An antibody Fv against a YcgL domain protein

One glutamate stands out on the target, a YcgL domain-containing protein from Gammaproteobacteria. It sits on a helix, and the heavy-chain loops of the starting antibody gather around it. The structures and binding effects described here, however plausible, are computed and not measured.

Target sequence: MDIKVLAGNRKADTYLFVAADKDIDELPEALLALLGELRDVLEMDLTEGRQLVRCSGAEVLASIAEVGYYLQMPPAEYTNS

Starting design: VH: QVQLVQSGAEVKKPGESVKVSCKASGYTDNKPGIHWVRQAPGQGLEWMGWISVYYGVTQYNEKFKGRVTITADKSTSTAYMELSSLRSEDTAVYYCARMTFKDNYWGQGTTVTVSS VL: DIQMTQSPSSLSASVGDRVTITCKASQNIYLFLAWYQQKPGKAPKLLISSASSLQSGVPSRFSGSGSGTDFTLTISSLQPEDFATYFCQQDFRRPSTFGQGTKVEIK

Here is the predicted structure of the unmutated complex.
């Protein structure tokens, strides 16, 4: 799947993975409020078997299918859950 | 018309296992997964886990670690939740649900009663 | 895990009353909060997503507000069909967690 990676201006070191053709206006209000104004970071062809730094391609693709995006937050944000 | 139809009520003894099925029909998109949520009598809802059959991904609530197994059969569009080493506090209604950005709908629930 | 605390656990009200139910998250969940209605013997029904976004077919007397850790569901004029149990849910981080519920009963 062709995907694009976006970053917002309100949340440092936070990246949003979406289908390359995703209409940003279709994303949940909660997500857009979290991230603020989005900018393109990179595009890639993501496969199920691809290993990313903190997750697999299958995990990212499954999240995109479920909720329209995959949100990657900094590790420090997860230590308080 | 999208439907999630669950297997019937079960009565179990402590130490046994239960396997609840959830058959999905009427979907136009088969990539979104199935969540499992339970509700004990007079209690709130508790998320148990989720499965993406299409991508082969599962996630579990750590509270059920080692006792819950979520599987699916793609050919029958059926997800399964198996809970082992049952205790009386596992008495609950067990729901399957589809919770996507387009859809939020639930199976009818399966009552599991664990008694000695 | 993120704990969701609802209050009150139950309330008694009359038709026409304004009802307010609160939900508090143990950590910041931004706007990633949903409200559900559940009637006896039935599965939950989604009313509100993203803290304030009313689902299609849900009456406008239902509204949601809040952000961060403090959230409110309001029923502006209670109707007979609104006697039910209400739950909040966070879906910011897994495991997704629910409040214990608020039972709205007839006075």
């Amino acid at each position: 799947m062709d995907i694009k990676v976006l970053a917002g201006n309100r949340k440092a070191d936070t990246y949003l993975f979406v289908a390359a053709d995703k209409d940003i206006d279709e994303l949940p209000e909660a997500l857009l409020a979290l991230l603020g104004e989005l900018r393109d970071v990179l595009e890639m062809d993501l496969t199920e078997g691809r290993q990313l730094v903190r997750c697999s391609g299958a995990e990212v693709l499954a999240s995109i299918a479920e909720v329209g995006y995959y949100l990657q937050m900094p590790p420090a944000e997860y230590t308080n859950s | 018309q999208v439907q999630l139809v669950q297997s019937g009520a079960e009565v179990k003894k402590p130490g046994e296992s239960v396997k609840v099925s959830c058959k999905a029909s009427g979907y136009t998109d088969n990539k979104p997964g199935i969540h499992w949520v339970r509700q004990a009598p007079g209690q709130g809802l508790e998320w148990m886990g989720w499965i993406s059959v299409y991508y082969g991904v599962t996630q579990y609530n750590e509270k059920f670690k080692g006792r819950v197994t979520i599987t699916a059969d793609k050919s029958t569009s059926t997800a399964y939740m198996e809970l082992s080493s049952l205790r009386s506090e596992d008495t609950a209604v067990y729901y399957c649900a589809r919770m996507t950005f387009k859809d939020n709908y639930w199976g009818q629930g399966t009552t599991v009663t664990v008694s000695s | 895990d993120i704990q969701m605390t609802q209050s009150p656990s139950s309330l008694s009200a009359s038709v026409g009353d304004r009802v307010t139910i609160t939900c508090k998250a143990s950590q910041n969940i931004y706007l990633f909060l949903a409200w559900y209605q559940q009637k006896p013997g039935k599965a939950p029904k989604l009313l509100i997503s993203s803290a304030s976004s009313l689902q299609s077919g849900v009456p406008s007397r239902f509204s949601g507000s809040g952000s961060g850790t403090d959230f409110t569901l309001t029923i502006s004029s209670l109707q007979p069909e609104d006697f039910a149990t209400y739950f909040c849910q966070q879906d910011f981080r897994r495991p997704s967690t629910f409040g214990q519920g608020t039972k709205v009963e007839i006075k």

Numbering runs sequentially along each chain, not by an antibody scheme. That glutamate is target E66, hydrogen-bonded by heavy H35 and W50 and the backbones of heavy G33 and F101. The light chain lies along the helix carrying target E29, A30 and L34. Each round modifies the baseline, the best design so far.

Round 1 is light S53T, in CDR-L2, where the serine hydrogen-bonds to target E29. According to the prediction, the binder holds the target about as well as before. Threonine keeps the hydroxyl and the bond, and its methyl apparently adds little. The baseline stays.

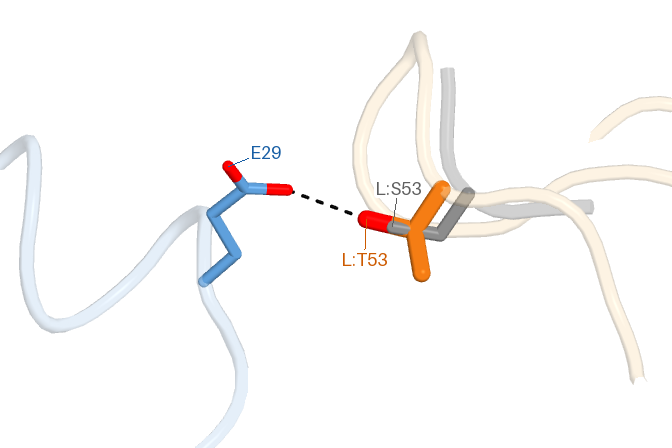
Light S53T beside target E29, with the old side chain gray, the new one orange and the target blue. Each close-up shows one of several predicted models, with close polar atoms joined by dashes; the text follows the consensus of the predictions, so the two can differ.

Round 2 combines heavy Y55F, light F32Q and light S50G. Heavy Y55 rests against target E48, L61 and A62, light F32 covers target A30 and L34, and light S50 grazes target P28 to A30. These substitutions lower predicted affinity sharply. No reliable pose emerges. Replacing a ring with polar glutamine over a nonpolar patch may be costly, but the three effects cannot be separated.

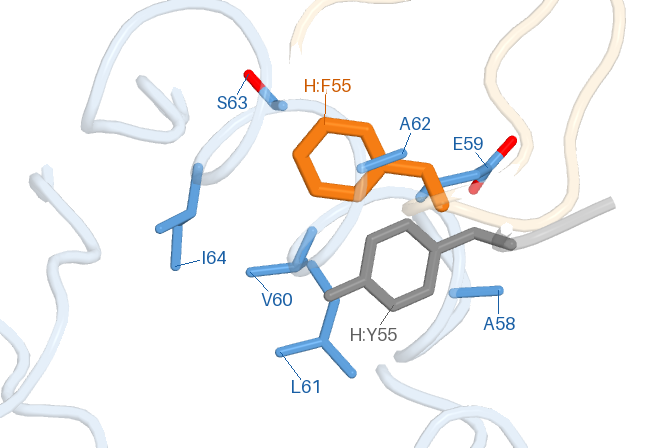
Heavy Y55F, overlaid on the baseline pose, near target A58 to I64.

Round 3 brings heavy T100S, light S53T and light R93I. The old residues touch target E66, E29 and E77, respectively. The outcome is a predicted gain in binding, and all three enter the baseline. Heavy S100 and light T53 keep their partners, while light I93 makes no persistent contact. The contacts do not explain the gain.

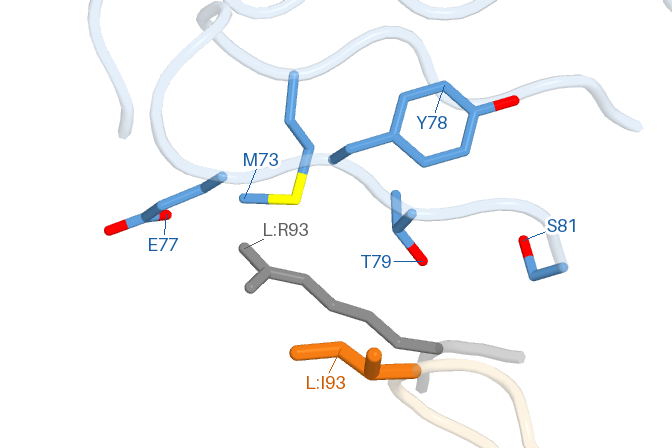
Light R93I near target M73, E77 and Y78.

Round 4 tries heavy F101M, light Y30L and light S50D. Heavy F101, in CDR-H3, lies against target V67 and G68 and bonds backbone to backbone with target E66. Light Y30 touches target L34, and light S50 target A30. The set is predicted to weaken binding greatly. It cannot be placed with confidence. Two rings are gone and an acid arrives near target E29, any of which could hurt.

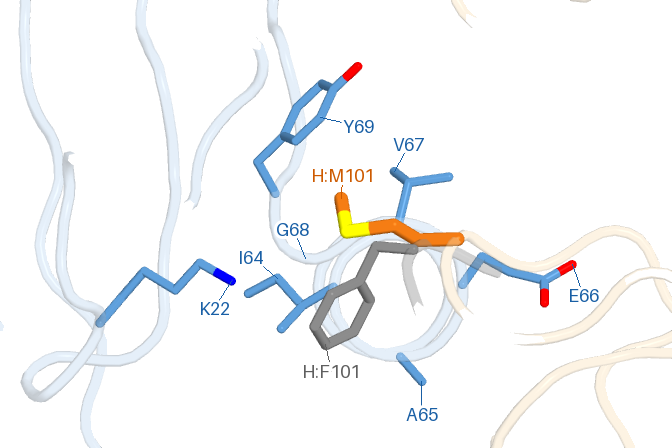
Heavy F101M near target E66, V67 and G68.

Round 5 pairs heavy G33F, at the glycine whose backbone bonds to target E66, with light S50E, at the serine against target A30. The prediction is a binder worse at holding the target. Heavy F33 now leans on target E66 without that bond, and heavy F101 shifts from target E66, V67 and G68 toward P28. Light E50 touches target P28 and A30 and bonds to the backbone of target E29, but brings like charges together. Crowding and repulsion may outweigh a new salt bridge from light R94 to target E66.

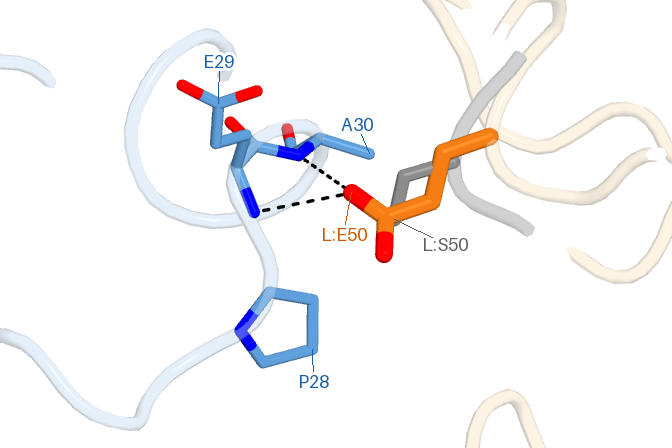
Light S50E beside target P28, E29 and A30.

Round 6 makes heavy Y55I and S100A, where tyrosine covers target E48, L61 and A62 and serine meets target E66. Together they lower predicted affinity. Isoleucine keeps the same neighbors, but alanine only brushes target E66 and V67. Heavy G33 and F101 lose their backbone bonds to target E66, and heavy F101 leaves target V67 for E26 and P28. The missing hydroxyl or the smaller surface at heavy 55 could be responsible.

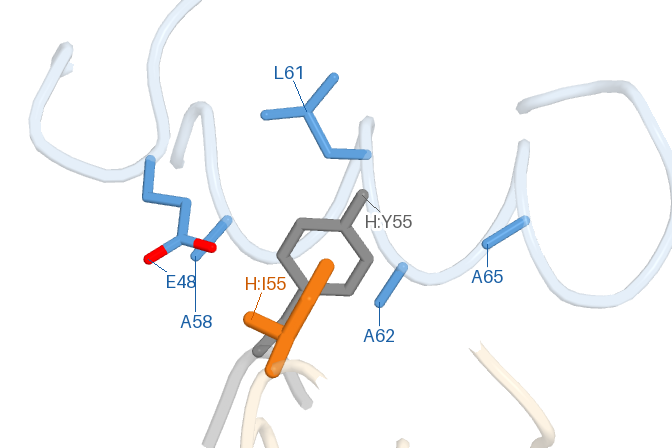
Heavy Y55I against target E48, L61 and A62.

Round 7 combines heavy H35F, heavy Y55N and light L31F. The histidine bonds to target E66, the tyrosine covers target E48, L61 and A62, and the leucine touches target A30 and A33. The result is a large predicted loss of binding. There is no dependable pose to inspect, but phenylalanine cannot replace histidine's hydrogen bond, and asparagine offers little nonpolar surface.

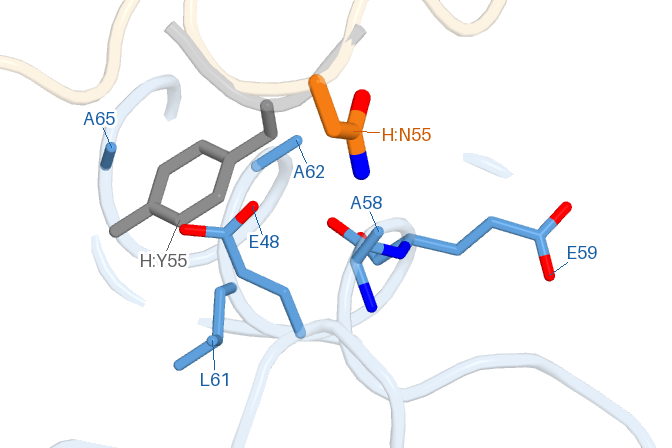
Heavy Y55N, overlaid on the baseline pose, near target E48, L61 and A62.

Round 8 is heavy M99G, at a CDR-H3 methionine that scarcely reaches target E66. Binding is predicted to stay about the same. Glycine is equally peripheral, suggesting that this side chain contributes little, and the bond from light T53 to target E29 lapses without evident cost. The baseline keeps methionine.

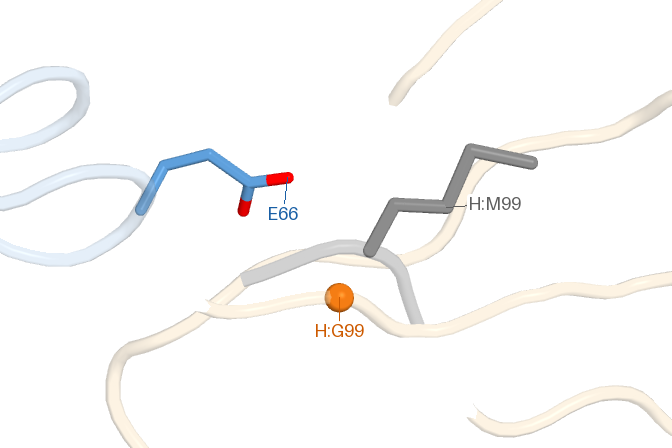
Heavy M99G near target E66.

Round 9 reverses two earlier substitutions with heavy S100T and light T53S, at residues touching target E66 and E29. The modelled binder holds the target no better or worse, so the baseline stands. Both contacts persist, although heavy F101 loses its backbone bond. Since this variant differs from the start only by light R93I, that substitution probably accounts for the gain in round 3.

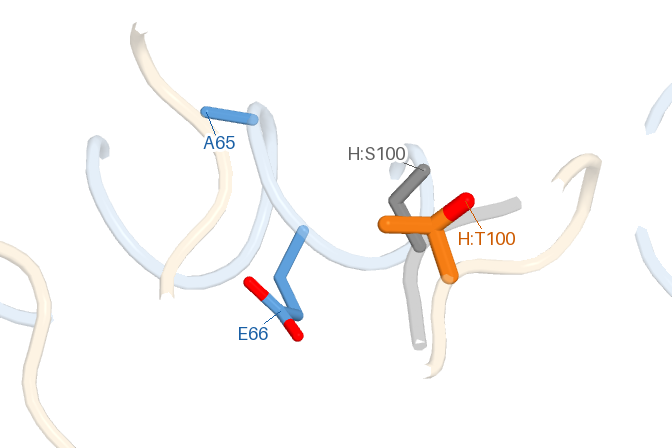
Heavy S100T beside target A65 and E66.

Round 10 changes CDR-L1 with light Y30A and L31I. The tyrosine rests on target L34, and the leucine on target A30 and A33. Predicted affinity falls steeply. The pose becomes uncertain. Alanine likely leaves target L34 uncovered, and isoleucine's branching may also fit poorly against the helix.

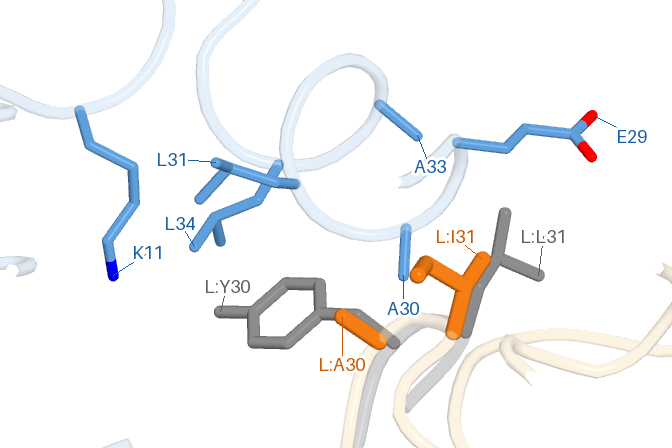
Light Y30A and L31I, overlaid on the baseline pose, near target K11, A30, A33 and L34.

Round 11 is heavy F101H, at the ring that touches target V67 and G68 and whose backbone bonds to target E66. The computed outcome is no real change in binding. Histidine retains that bond and the contact with target V67, and adds a bond to the backbone of target G68, while light T53 loses its bond to target E29. A polar ring seems to serve here too, but phenylalanine stays.

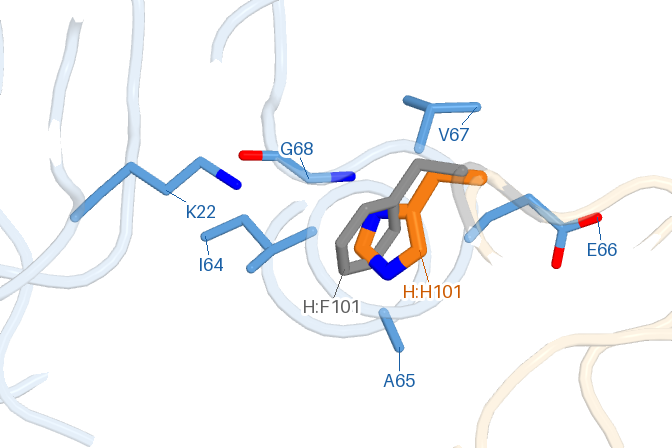
Heavy F101H beside target E66, V67 and G68.

Round 12 is light S96Y, at a CDR-L3 serine with no lasting target contact. It is predicted to strengthen binding and joins the baseline. Tyrosine makes no steady contact either, but heavy F101 now also packs against target E66. Light 96 typically lies where the two chains meet, so the larger ring may support CDR-H3 from behind.

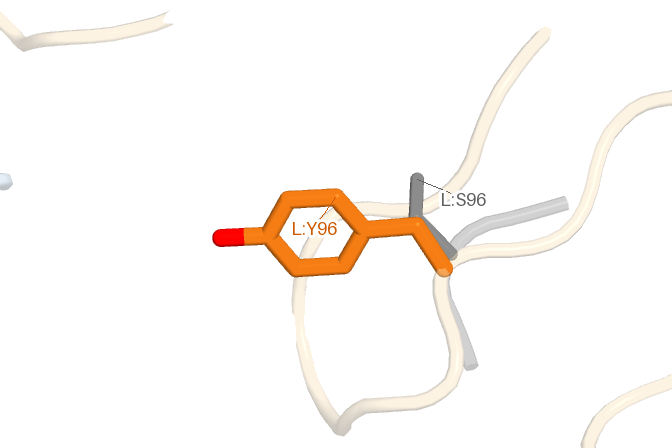
Light S96Y, with no target residue close enough to draw.

Round 13 pairs heavy F101Y with light F32G. The heavy ring touches target E66 to G68, and the light ring covers target A30, L31 and L34. By the prediction, the binder becomes far worse at holding the target. Heavy Y101 preserves its contacts, whereas light G32 keeps none and light L31 slips off target A33. Uncovering that nonpolar patch is the likelier cause.

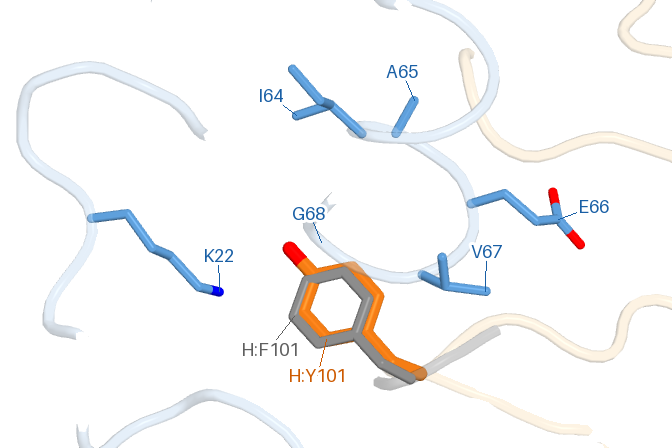
Heavy F101Y beside target E66, V67 and G68.

Round 14 makes heavy G33V, heavy Y54E and light Y30R. The glycine's backbone bonds to target E66, heavy Y54 skims target E48, and light Y30 bonds to target K11 while covering target L34. These changes lower predicted affinity drastically. No convincing pose remains. Glutamate near target E48 and arginine near target K11 would both face like charges, and valine may crowd target E66.

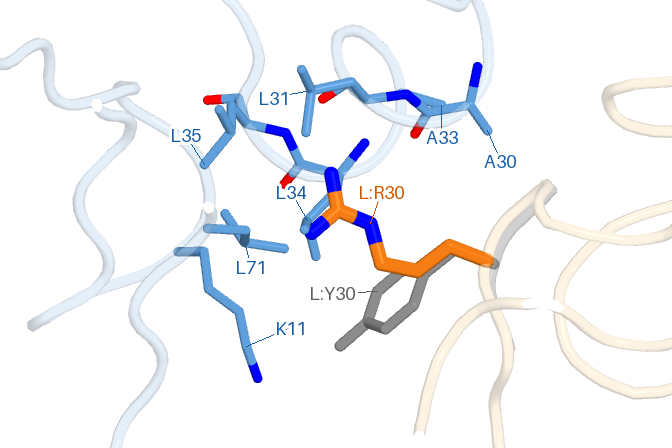
Light Y30R, overlaid on the baseline pose, near target K11 and L34.

Round 15 combines heavy P32F and S100T. The proline, in CDR-H1, lightly touches target A65 and E66, and the serine meets target E66. The outcome is a predicted gain in binding, and both are kept. Heavy F32 has no steady target contact, but heavy T100 now reaches target V67, heavy F101 reaches target P28, and light S50 settles against target A30. Heavy G33 and F101 give up their backbone bonds, heavy F101 leaves target E66, and heavy K102 nears the like charge of target K22. Replacing proline may let the loops repack, though neither substitution is tested alone.

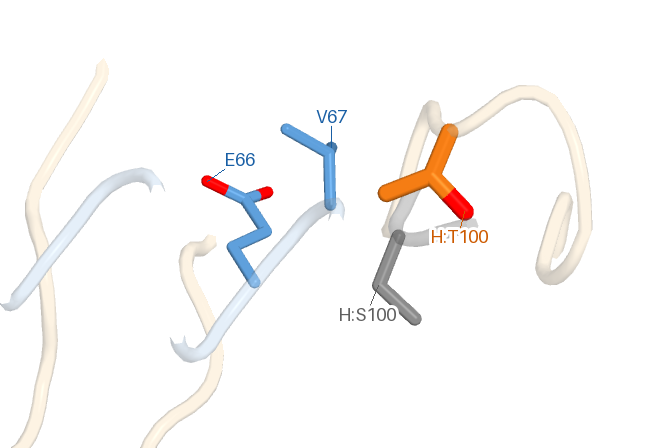
Heavy S100T against target E66 and V67.

Round 16 tries heavy Y55R and F101K. The tyrosine covers target E48, L61 and A62, and the phenylalanine now lies on target L27, P28 and V67. The pair is predicted to weaken binding severely. No trustworthy pose is found. Flexible, charged side chains probably suit these largely nonpolar surfaces poorly, even on an acidic target.

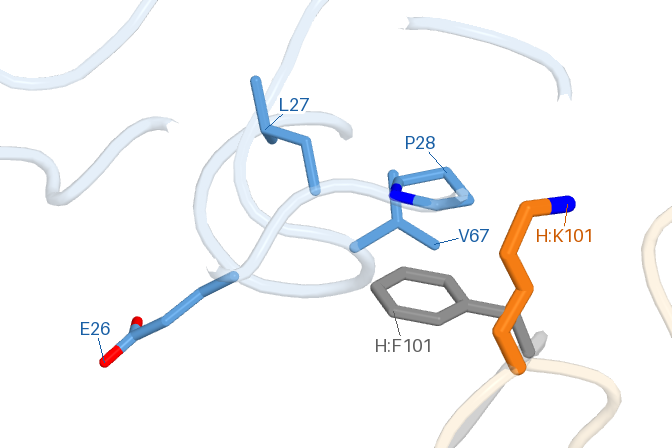
Heavy F101K, overlaid on the baseline pose, near target E26, L27, P28 and V67.

The best design is therefore that of round 15, carrying heavy P32F and light S53T, R93I and S96Y, with heavy T100 restored. Light I93 now touches target M73, E77 and Y78. Predicted binding is far better than at the start, although the modelled interface is only moderately certain.

Final design: VH: QVQLVQSGAEVKKPGESVKVSCKASGYTDNKFGIHWVRQAPGQGLEWMGWISVYYGVTQYNEKFKGRVTITADKSTSTAYMELSSLRSEDTAVYYCARMTFKDNYWGQGTTVTVSS VL: DIQMTQSPSSLSASVGDRVTITCKASQNIYLFLAWYQQKPGKAPKLLISSASTLQSGVPSRFSGSGSGTDFTLTISSLQPEDFATYFCQQDFIRPYTFGQGTKVEIK

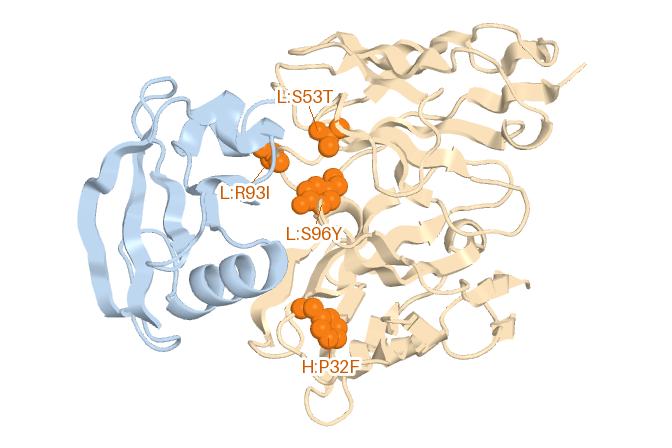
The final complex, with the target pale blue, the binder pale orange and side chains that differ from the start as orange spheres.

For this target, the predictions favor polar partners for E66 surrounded by aromatic packing. Heavy W50 bonds to target E66 in both the starting and final designs, with a small hydroxyl residue alongside at heavy 100, while the backbone bonds to that glutamate appear negotiable. Rings are favored at heavy 55 over target L61 and A62, at heavy 101 by target V67, and at light 30 and 32 over target A30 and L34. Light 53 takes serine or threonine beside target E29. Isoleucine at light 93, tyrosine at light 96 and possibly phenylalanine at heavy 32 seem to help, perhaps indirectly.

The predictions disfavor trading those interface rings for small or charged residues, adding bulk at heavy 33, and placing like charges near target E29, E48 or K11. These warnings come from combined substitutions, so the blame at any single position remains an inference.